# Tuning an antibody Fv against the toxin HicA

The starting design is an antibody Fv that sits across the strands and neighbouring loops of the Streptomyces toxin HicA, with its heavy chain also reaching the end of a helix. Every structure and binding outcome here is computed, and none has been checked by experiment.

Target sequence: MMANREVKDILKKLDRDPRFTHRRTGKGHHQVRLVETSKVVAYLPSTPSDSRTLKNCLADLKRHGFKP

Starting design: VH: QVQLVQSGAEVKKPGASVKVSCKASGYTSLKSLMNWMRQAPGQGLEWMGWISYFSGRTTYADKFQGRVTFTLDTSISTAYMELSRLRSDDTAVYYCARLDYYPGGSRMYWGQGTLVTVSS VL: DVVMTQSPLSLPVTLGQPASISCRSSQSLEDDYGDNFLHWYLQKPGQSPQLLIYLASNRASGVPDRFSGSGSGTDFTLKISRVEAEDVGVYYCMQDATARFTFGQGTKLEIK

Modelled complex:
Amino acid sequence: MMANREVKDILKKLDRDPRFTHRRTGKGHHQVRLVETSKVVAYLPSTPSDSRTLKNCLADLKRHGFKP
Amino acid sequence: QVQLVQSGAEVKKPGASVKVSCKASGYTSLKSLMNWMRQAPGQGLEWMGWISYFSGRTTYADKFQGRVTFTLDTSISTAYMELSRLRSDDTAVYYCARLDYYPGGSRMYWGQGTLVTVSS
Amino acid sequence: DVVMTQSPLSLPVTLGQPASISCRSSQSLEDDYGDNFLHWYLQKPGQSPQLLIYLASNRASGVPDRFSGSGSGTDFTLKISRVEAEDVGVYYCMQDATARFTFGQGTKLEIK
Repeated sequence: MMANREVKDILKKLDRDPRFTHRRTGKGHHQVRLVETSKVVAYLPSTPSDSRTLKNCLADLKRHGFKP
Repeated sequence: QVQLVQSGAEVKKPGASVKVSCKASGYTSLKSLMNWMRQAPGQGLEWMGWISYFSGRTTYADKFQGRVTFTLDTSISTAYMELSRLRSDDTAVYYCARLDYYPGGSRMYWGQGTLVTVSS
Repeated sequence: DVVMTQSPLSLPVTLGQPASISCRSSQSLEDDYGDNFLHWYLQKPGQSPQLLIYLASNRASGVPDRFSGSGSGTDFTLKISRVEAEDVGVYYCMQDATARFTFGQGTKLEIK
């Protein structure tokens, strides 16, 4: 199964933003943390089931300054 | 592939200051925290704090707040730790350890350590 | 700050025998998704620390499978199924669940 293009695009933008880091969890989600606080700010699903889930994750990221 | 090379051993008197350098070679990233640890003879590792490559923000362990300063000179890939008002129980090996974040994880790279001896 | 407590602090072991090291934290190191931000390091004599186990149970690259980590929340264990001579050194647990990292006191493993 190919990864969702929207999720891959978000991860690429997170890679370029020095405030954020990400890694896969044991359940296959992408945990996003702030580098300087270690706080988890979002979990991106690898295969989002619907657009509401992804919109909620983006809202969490935007609260911490992420620009999609 | 990242290598951290620290400045050489130092002998200081109580009340003096010491500044240890940590020069990085290899890949450079803004997604990094330069940590400083110390280890007194026969004792365990003690975290002193970090400085962020992105913001220059520092976080110091409470024990060292007010006596330690971390700085970066990115033009020469070098981090510095300065500890002031030294006393005999500051005798330790001081390590820099850079925590790098990359897609999918993180990795910590350690310097070789710098012995600082404080004696009267 | 999170206090990390190791036991034992001194661990003499006969070659080929198992060894076990405990680490307890003053607060949970587990996040909402079950990941535990507890890592194990080995500092061999005269060397800088090296990572053995990350996130409680994952072996770092190149670490022999006789090393294993387990536990969650506040209680963690490092096990060596058969101690080899090259395993001598001081073992540390460390947490980065908070922005203020902390280490356990260390466990000195030596061959008796």

Binder residues carry H: for the heavy chain or L: for the light, while target residues have no prefix. Numbering runs sequentially along each chain.

H:K31 hydrogen-bonds to the target backbone where the helix ends, and H:W50, H:S52, H:S55 and H:R57 surround E36. The light chain's CDR-L1 loop covers R23, H29, Q31, R33 and Y43. Each candidate is compared with the working design, the best one so far.

## H:L33D and L:Y33I

H:L33 rests against V35, and L:Y33 against H29 and Y43. What happens when they become aspartate and isoleucine?

Binding is predicted to weaken sharply, with no reliable pose. A charge beside hydrophobic V35 may be costly, though either substitution could be responsible.

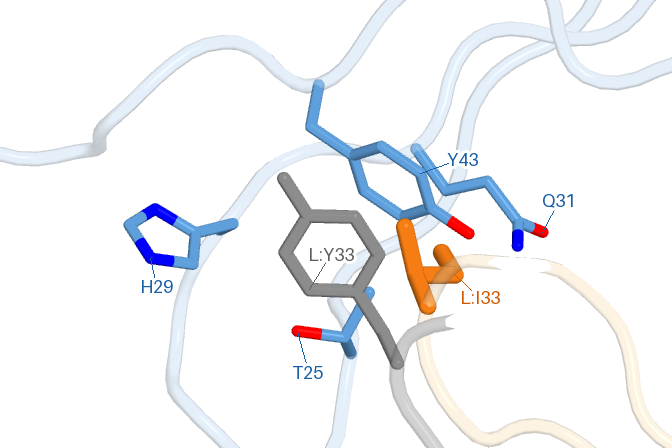
L:Y33I overlaid on the earlier pose, with the old side chain gray, the new one orange and target residues T25, H29, Q31 and Y43 blue. Only one of the repeated predictions is pictured each time, with dashes for its possible hydrogen bonds; the description keeps to bonds found in a majority of the models.

## H:S55E and L:D31N

H:S55 hydrogen-bonds to E36, and L:D31 to Q31 and Y43. How do glutamate and asparagine fare in their places?

The predicted loss is large, and the binder's placement becomes uncertain. Repulsion between the new glutamate and E36 is one plausible cause.

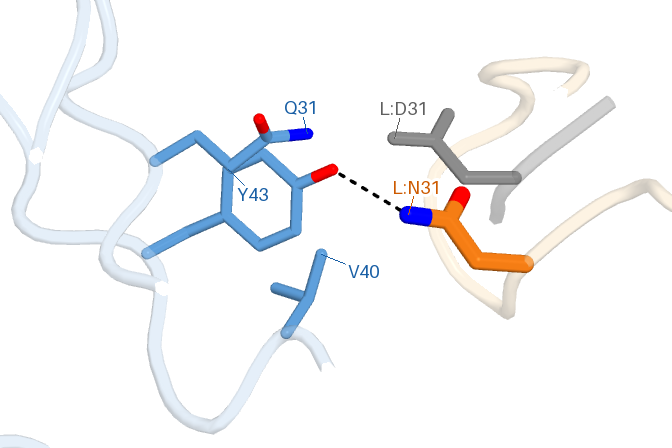
L:D31N beside target residues Q31, V40 and Y43.

## H:R57W and H:Y102I

H:R57 forms a salt bridge with E36, while H:Y102 only grazes T21 and H22. What do tryptophan and isoleucine do here?

They bring a steep predicted loss and no dependable pose. Tryptophan cannot balance the charge on E36, which may account for part of it.

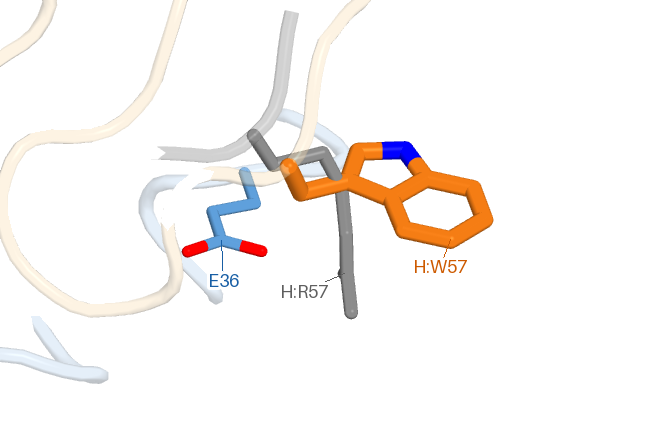
H:R57W beside the target's E36.

## H:S55G and L:D35Q

H:S55 bonds to E36, and L:D35 makes a salt bridge with R23. What follows from using glycine and glutamine?

Predicted binding weakens greatly, leaving the complex poorly defined. The pair removes a hydroxyl and a charge, so it probably loosens both sites.

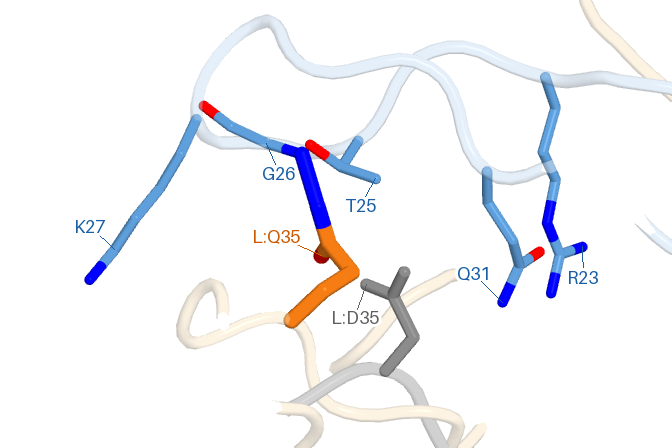
L:D35Q near the target's R23, T25 and G26.

## H:S52N and L:Y33V

H:S52 also hydrogen-bonds to E36, and L:Y33 lies against H29 and Y43. How does the interface take asparagine and valine?

Predicted binding is essentially unchanged, so the starting design stays. H:N52 keeps the bond to E36, and L:V33 touches T25 and Y43, while H:K31 and H:F54 shift some contacts. An aromatic ring seems dispensable at L:33.

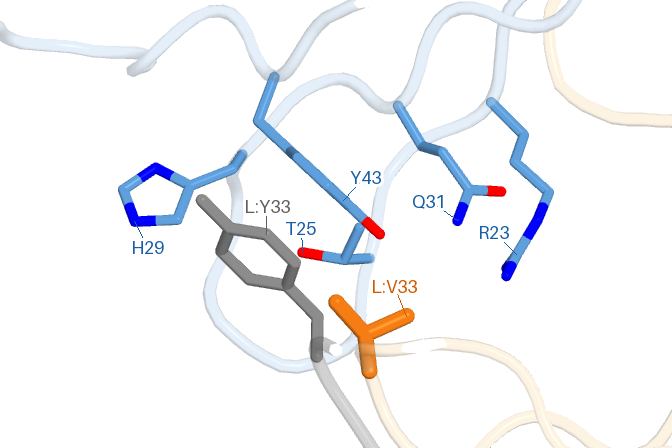
L:Y33V among the target's T25, H29 and Y43.

## H:K31Y and H:F54W

H:K31 bonds to the backbone of L14, D15, D17 and F20, and H:F54 leans on P18 and R19. What if they grow into tyrosine and tryptophan?

The result is a large predicted loss without a trustworthy pose. Lysine's ammonium group can engage several backbone carbonyls, an arrangement tyrosine is unlikely to copy. The tryptophan's bulk may matter too.

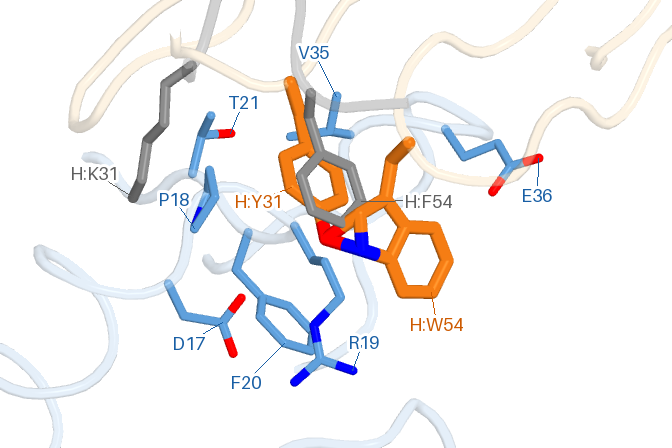
H:K31Y and H:F54W near the target's D17, P18, R19 and F20.

## H:K31L and L:D31N

H:K31 holds the backbone at the helix end, and L:D31 bonds to Q31 and Y43. Do leucine and asparagine suit these sites?

This candidate is predicted to weaken binding severely, and it cannot be placed with confidence. Leucine's side chain makes no hydrogen bonds, but L:D31N also appears in an earlier loss, so both are suspects.

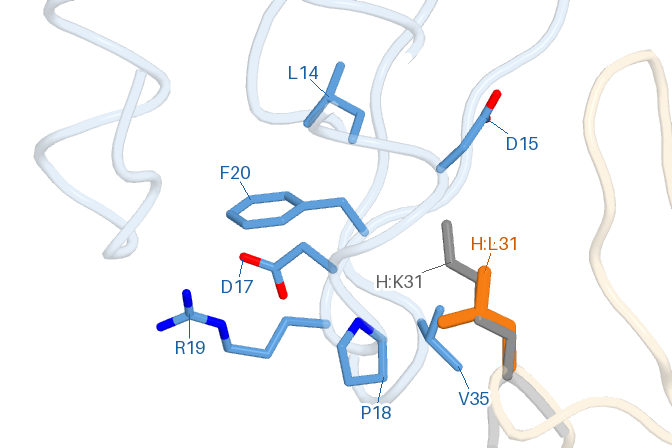
H:K31L overlaid on the earlier pose, near the target's L14, D15, D17 and F20.

## L:E30Q and L:Y33D

L:E30 has no lasting contact with the target, while L:Y33 touches H29 and Y43. What comes of glutamine and aspartate?

The pair is predicted to strengthen binding, and both substitutions enter the working design. L:D33 hydrogen-bonds to T25 and H29 and lies against K27 and Y43, while L:Q30 still lacks a steady partner. Nearby, L:D32 meets Y43 and L:D35 bonds to the G26 backbone. A short acid probably suits this polar, basic patch, although L:E30Q could contribute indirectly.

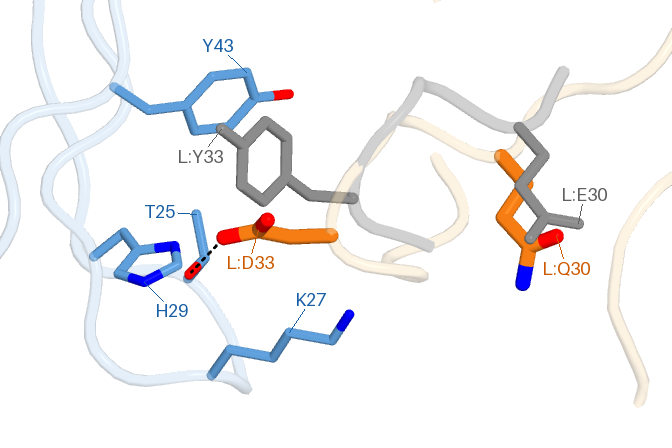
L:Y33D and L:E30Q with the target's T25, K27, H29 and Y43.

## H:Y101F and L:F101Y

H:Y101 sits against T21 and V35, and L:F101 makes no consistent target contact. What happens when they trade side chains?

There is no appreciable predicted change, and neither is kept. H:F101 touches the same two residues, suggesting that the hydroxyl adds little there. L:Y101 gains no stable contact.

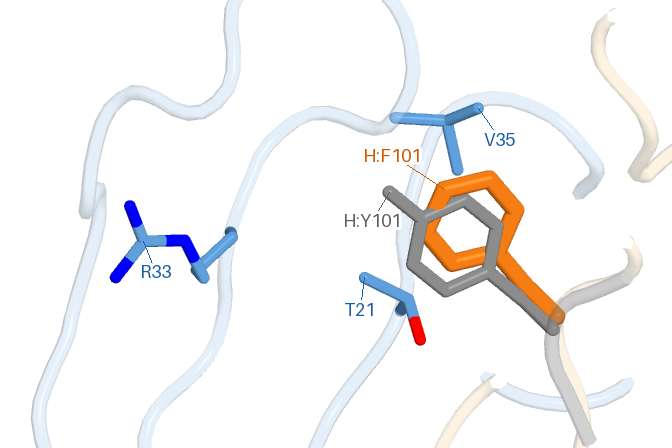
H:Y101F beside the target's T21, R33 and V35.

## H:K31I and L:D33I

H:K31 bonds to the target backbone, and L:D33 to T25 and H29. How does isoleucine fare at both positions?

A heavy predicted loss follows, with no settled pose. The likely reason is that isoleucine cannot replace either set of side-chain hydrogen bonds.

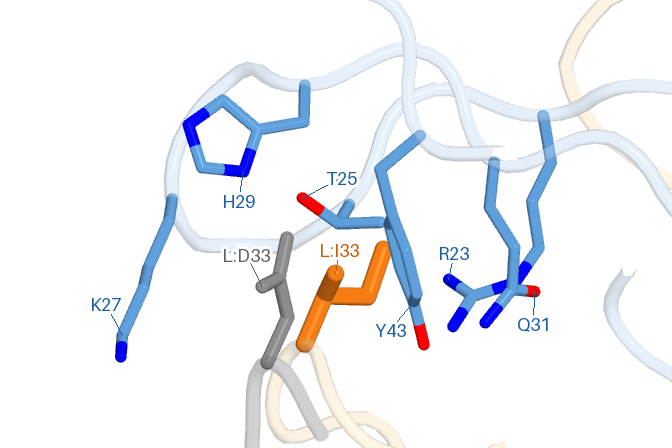
L:D33I overlaid on the earlier pose, near the target's T25, K27, H29 and Y43.

## H:K31Y and L:T98H

Besides its backbone bonds, H:K31 touches P18, whereas L:T98 just brushes S38. What do tyrosine and histidine bring?

Binding is predicted to weaken markedly, and the pose is unreliable. Since L:T98 is peripheral, the missing lysine is the likelier cause, though it is not tested alone.

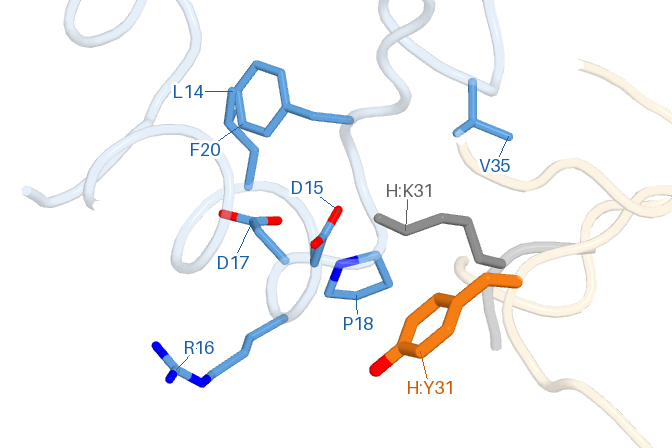
H:K31Y overlaid on the earlier pose, near the target's L14, D15, D17 and F20.

## H:S55N and H:G104T

H:S55 bonds to E36, and H:G104 pairs backbone to backbone with H22. How are asparagine and threonine received?

The candidate suffers a large predicted loss and has no convincing placement. Asparagine may fit poorly beside E36, or branched threonine may disturb a loop shape that glycine allows.

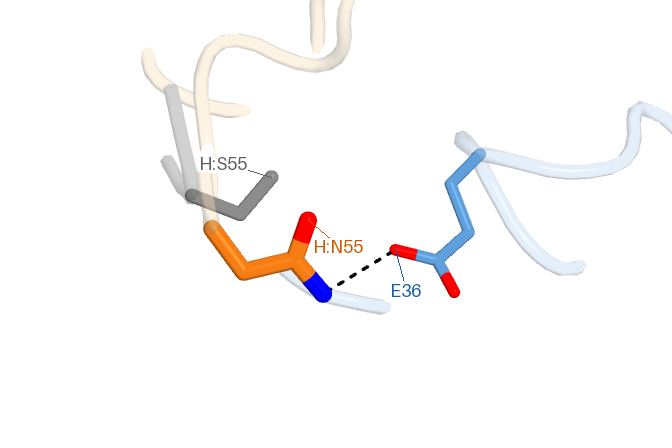
H:S55N beside the target's E36.

## H:P103N and L:D33Q

H:P103 rests on D15, while L:D33 bonds to T25 and H29. What is the effect of two amides, asparagine and glutamine?

They are predicted to weaken binding. H:N103 still touches D15 and adds a hydrogen bond to H22, and L:D32 gains one to Y43. However, L:Q33 merely lies against T25 and Y43. Losing the aspartate's bonds, or proline's rigidity, may outweigh the additions.

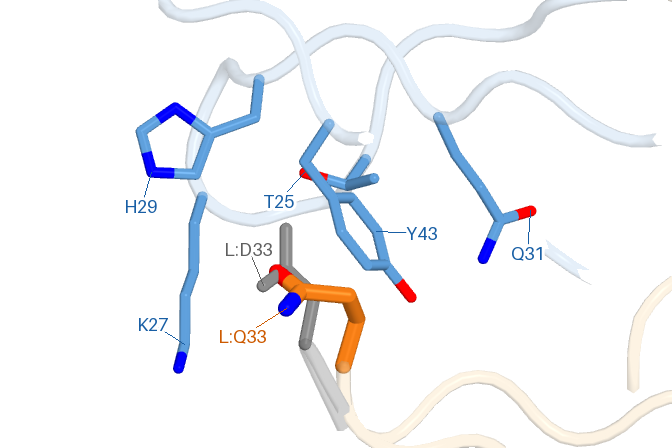
L:D33Q among the target's T25, K27, H29 and Y43.

## H:Y101L and L:A99S

H:Y101 contacts T21 and V35, and L:A99 contacts T37. What changes with leucine and serine?

The predicted loss is substantial. Both new residues keep the same partners, so their own contacts do not explain it. Elsewhere, CDR-L1 loses its bonds to H29 and G26 and the contact between L:D32 and Y43, perhaps because the binder sits differently.

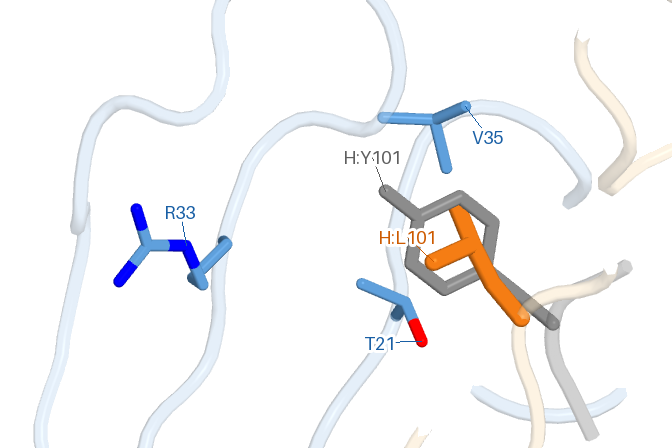
H:Y101L beside the target's T21, R33 and V35.

## H:Y101F and L:F37Y

H:Y101 lies against T21 and V35, and L:F37 against R23 and R33. What if the first loses a hydroxyl and the second gains one?

The predicted gain is large, and both substitutions join the working design. H:F101 keeps its partners, while L:Y37 hydrogen-bonds to R23 and Q31 and stays against R33. L:D96 also picks up a backbone hydrogen bond with R33, and L:D35 reaches T25. Because H:Y101F appears earlier in a neutral pair, the new hydroxyl is the likelier source, though it is not isolated.

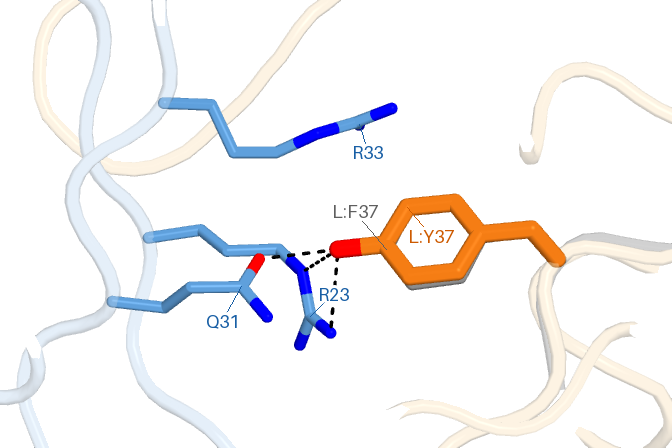
L:F37Y with the target's R23, Q31 and R33.

## H:L30V and L:Y37F

H:L30 only skims P18, while L:Y37 bonds to R23 and Q31. How do valine and phenylalanine compare?

Predicted binding weakens sharply. H:V30 remains marginal, but L:F37 touches R23 and R33 without the hydroxyl's bonds, and the bond from L:D96 to R33 disappears. This supports the inference that the hydroxyl matters.

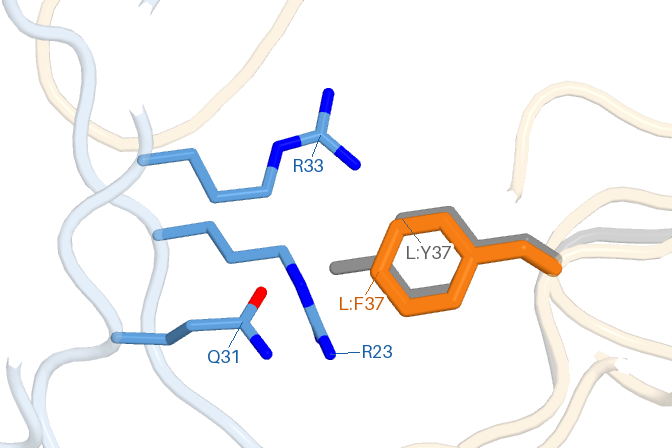
L:Y37F with the target's R23, Q31 and R33.

## L:D33L and L:Y37F

L:D33 bonds to T25 and H29, and L:Y37 to R23 and Q31. What happens with leucine and phenylalanine instead?

Together they give a large predicted loss. L:L33 lies against T25, Q31 and Y43, and L:F37 against R33, but both sets of hydrogen bonds are gone. Nonpolar contact seems a poor substitute on this surface.

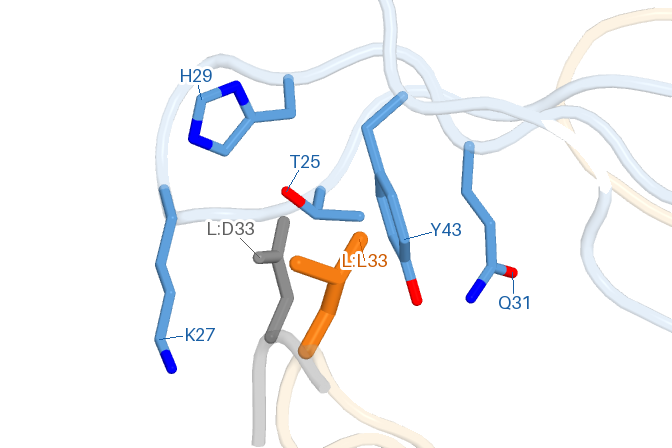
L:D33L among the target's T25, H29, Q31 and Y43.

## The resulting design

The best design combines L:E30Q, L:Y33D, L:F37Y and H:Y101F. It has a confidently modelled interface and a large predicted gain over the start.

Final design: VH: QVQLVQSGAEVKKPGASVKVSCKASGYTSLKSLMNWMRQAPGQGLEWMGWISYFSGRTTYADKFQGRVTFTLDTSISTAYMELSRLRSDDTAVYYCARLDFYPGGSRMYWGQGTLVTVSS VL: DVVMTQSPLSLPVTLGQPASISCRSSQSLQDDDGDNYLHWYLQKPGQSPQLLIYLASNRASGVPDRFSGSGSGTDFTLKISRVEAEDVGVYYCMQDATARFTFGQGTKLEIK

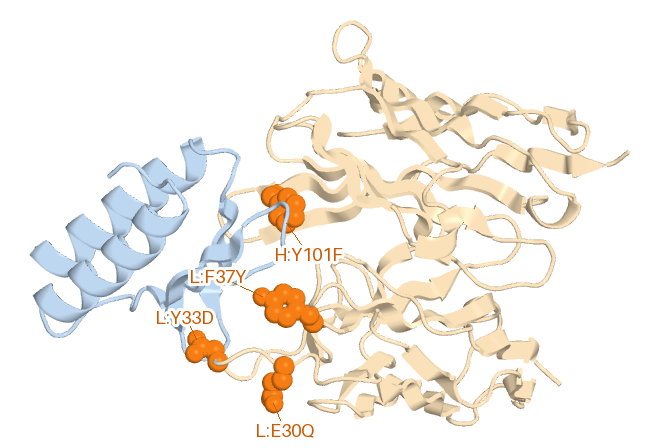
The final complex, with HicA pale blue, the binder pale orange and the side chains that differ from the start as orange spheres.

## What HicA wants from a binder

Substitutions come in pairs here, so single-position preferences are inferences. On the heavy chain, the predictions favor lysine at H:31 for the backbone at the helix end, and serine at H:55 with arginine at H:57 for E36. Serine or asparagine can serve at H:52. They also favor keeping leucine at H:33 and an aromatic ring at H:101 against V35, and glycine at H:104 beside H22.

On the light chain, they favor short acids and a hydroxyl facing the polar, basic patch of R23, T25, K27, H29 and Q31: aspartates at L:31, L:33 and L:35, and tyrosine at L:37.

The changes to avoid, judging by the predicted losses, are replacing H:K31 with a hydrophobic or aromatic residue, putting acids beside V35 or E36, and stripping charges or hydrogen-bonding groups from those CDR-L1 positions.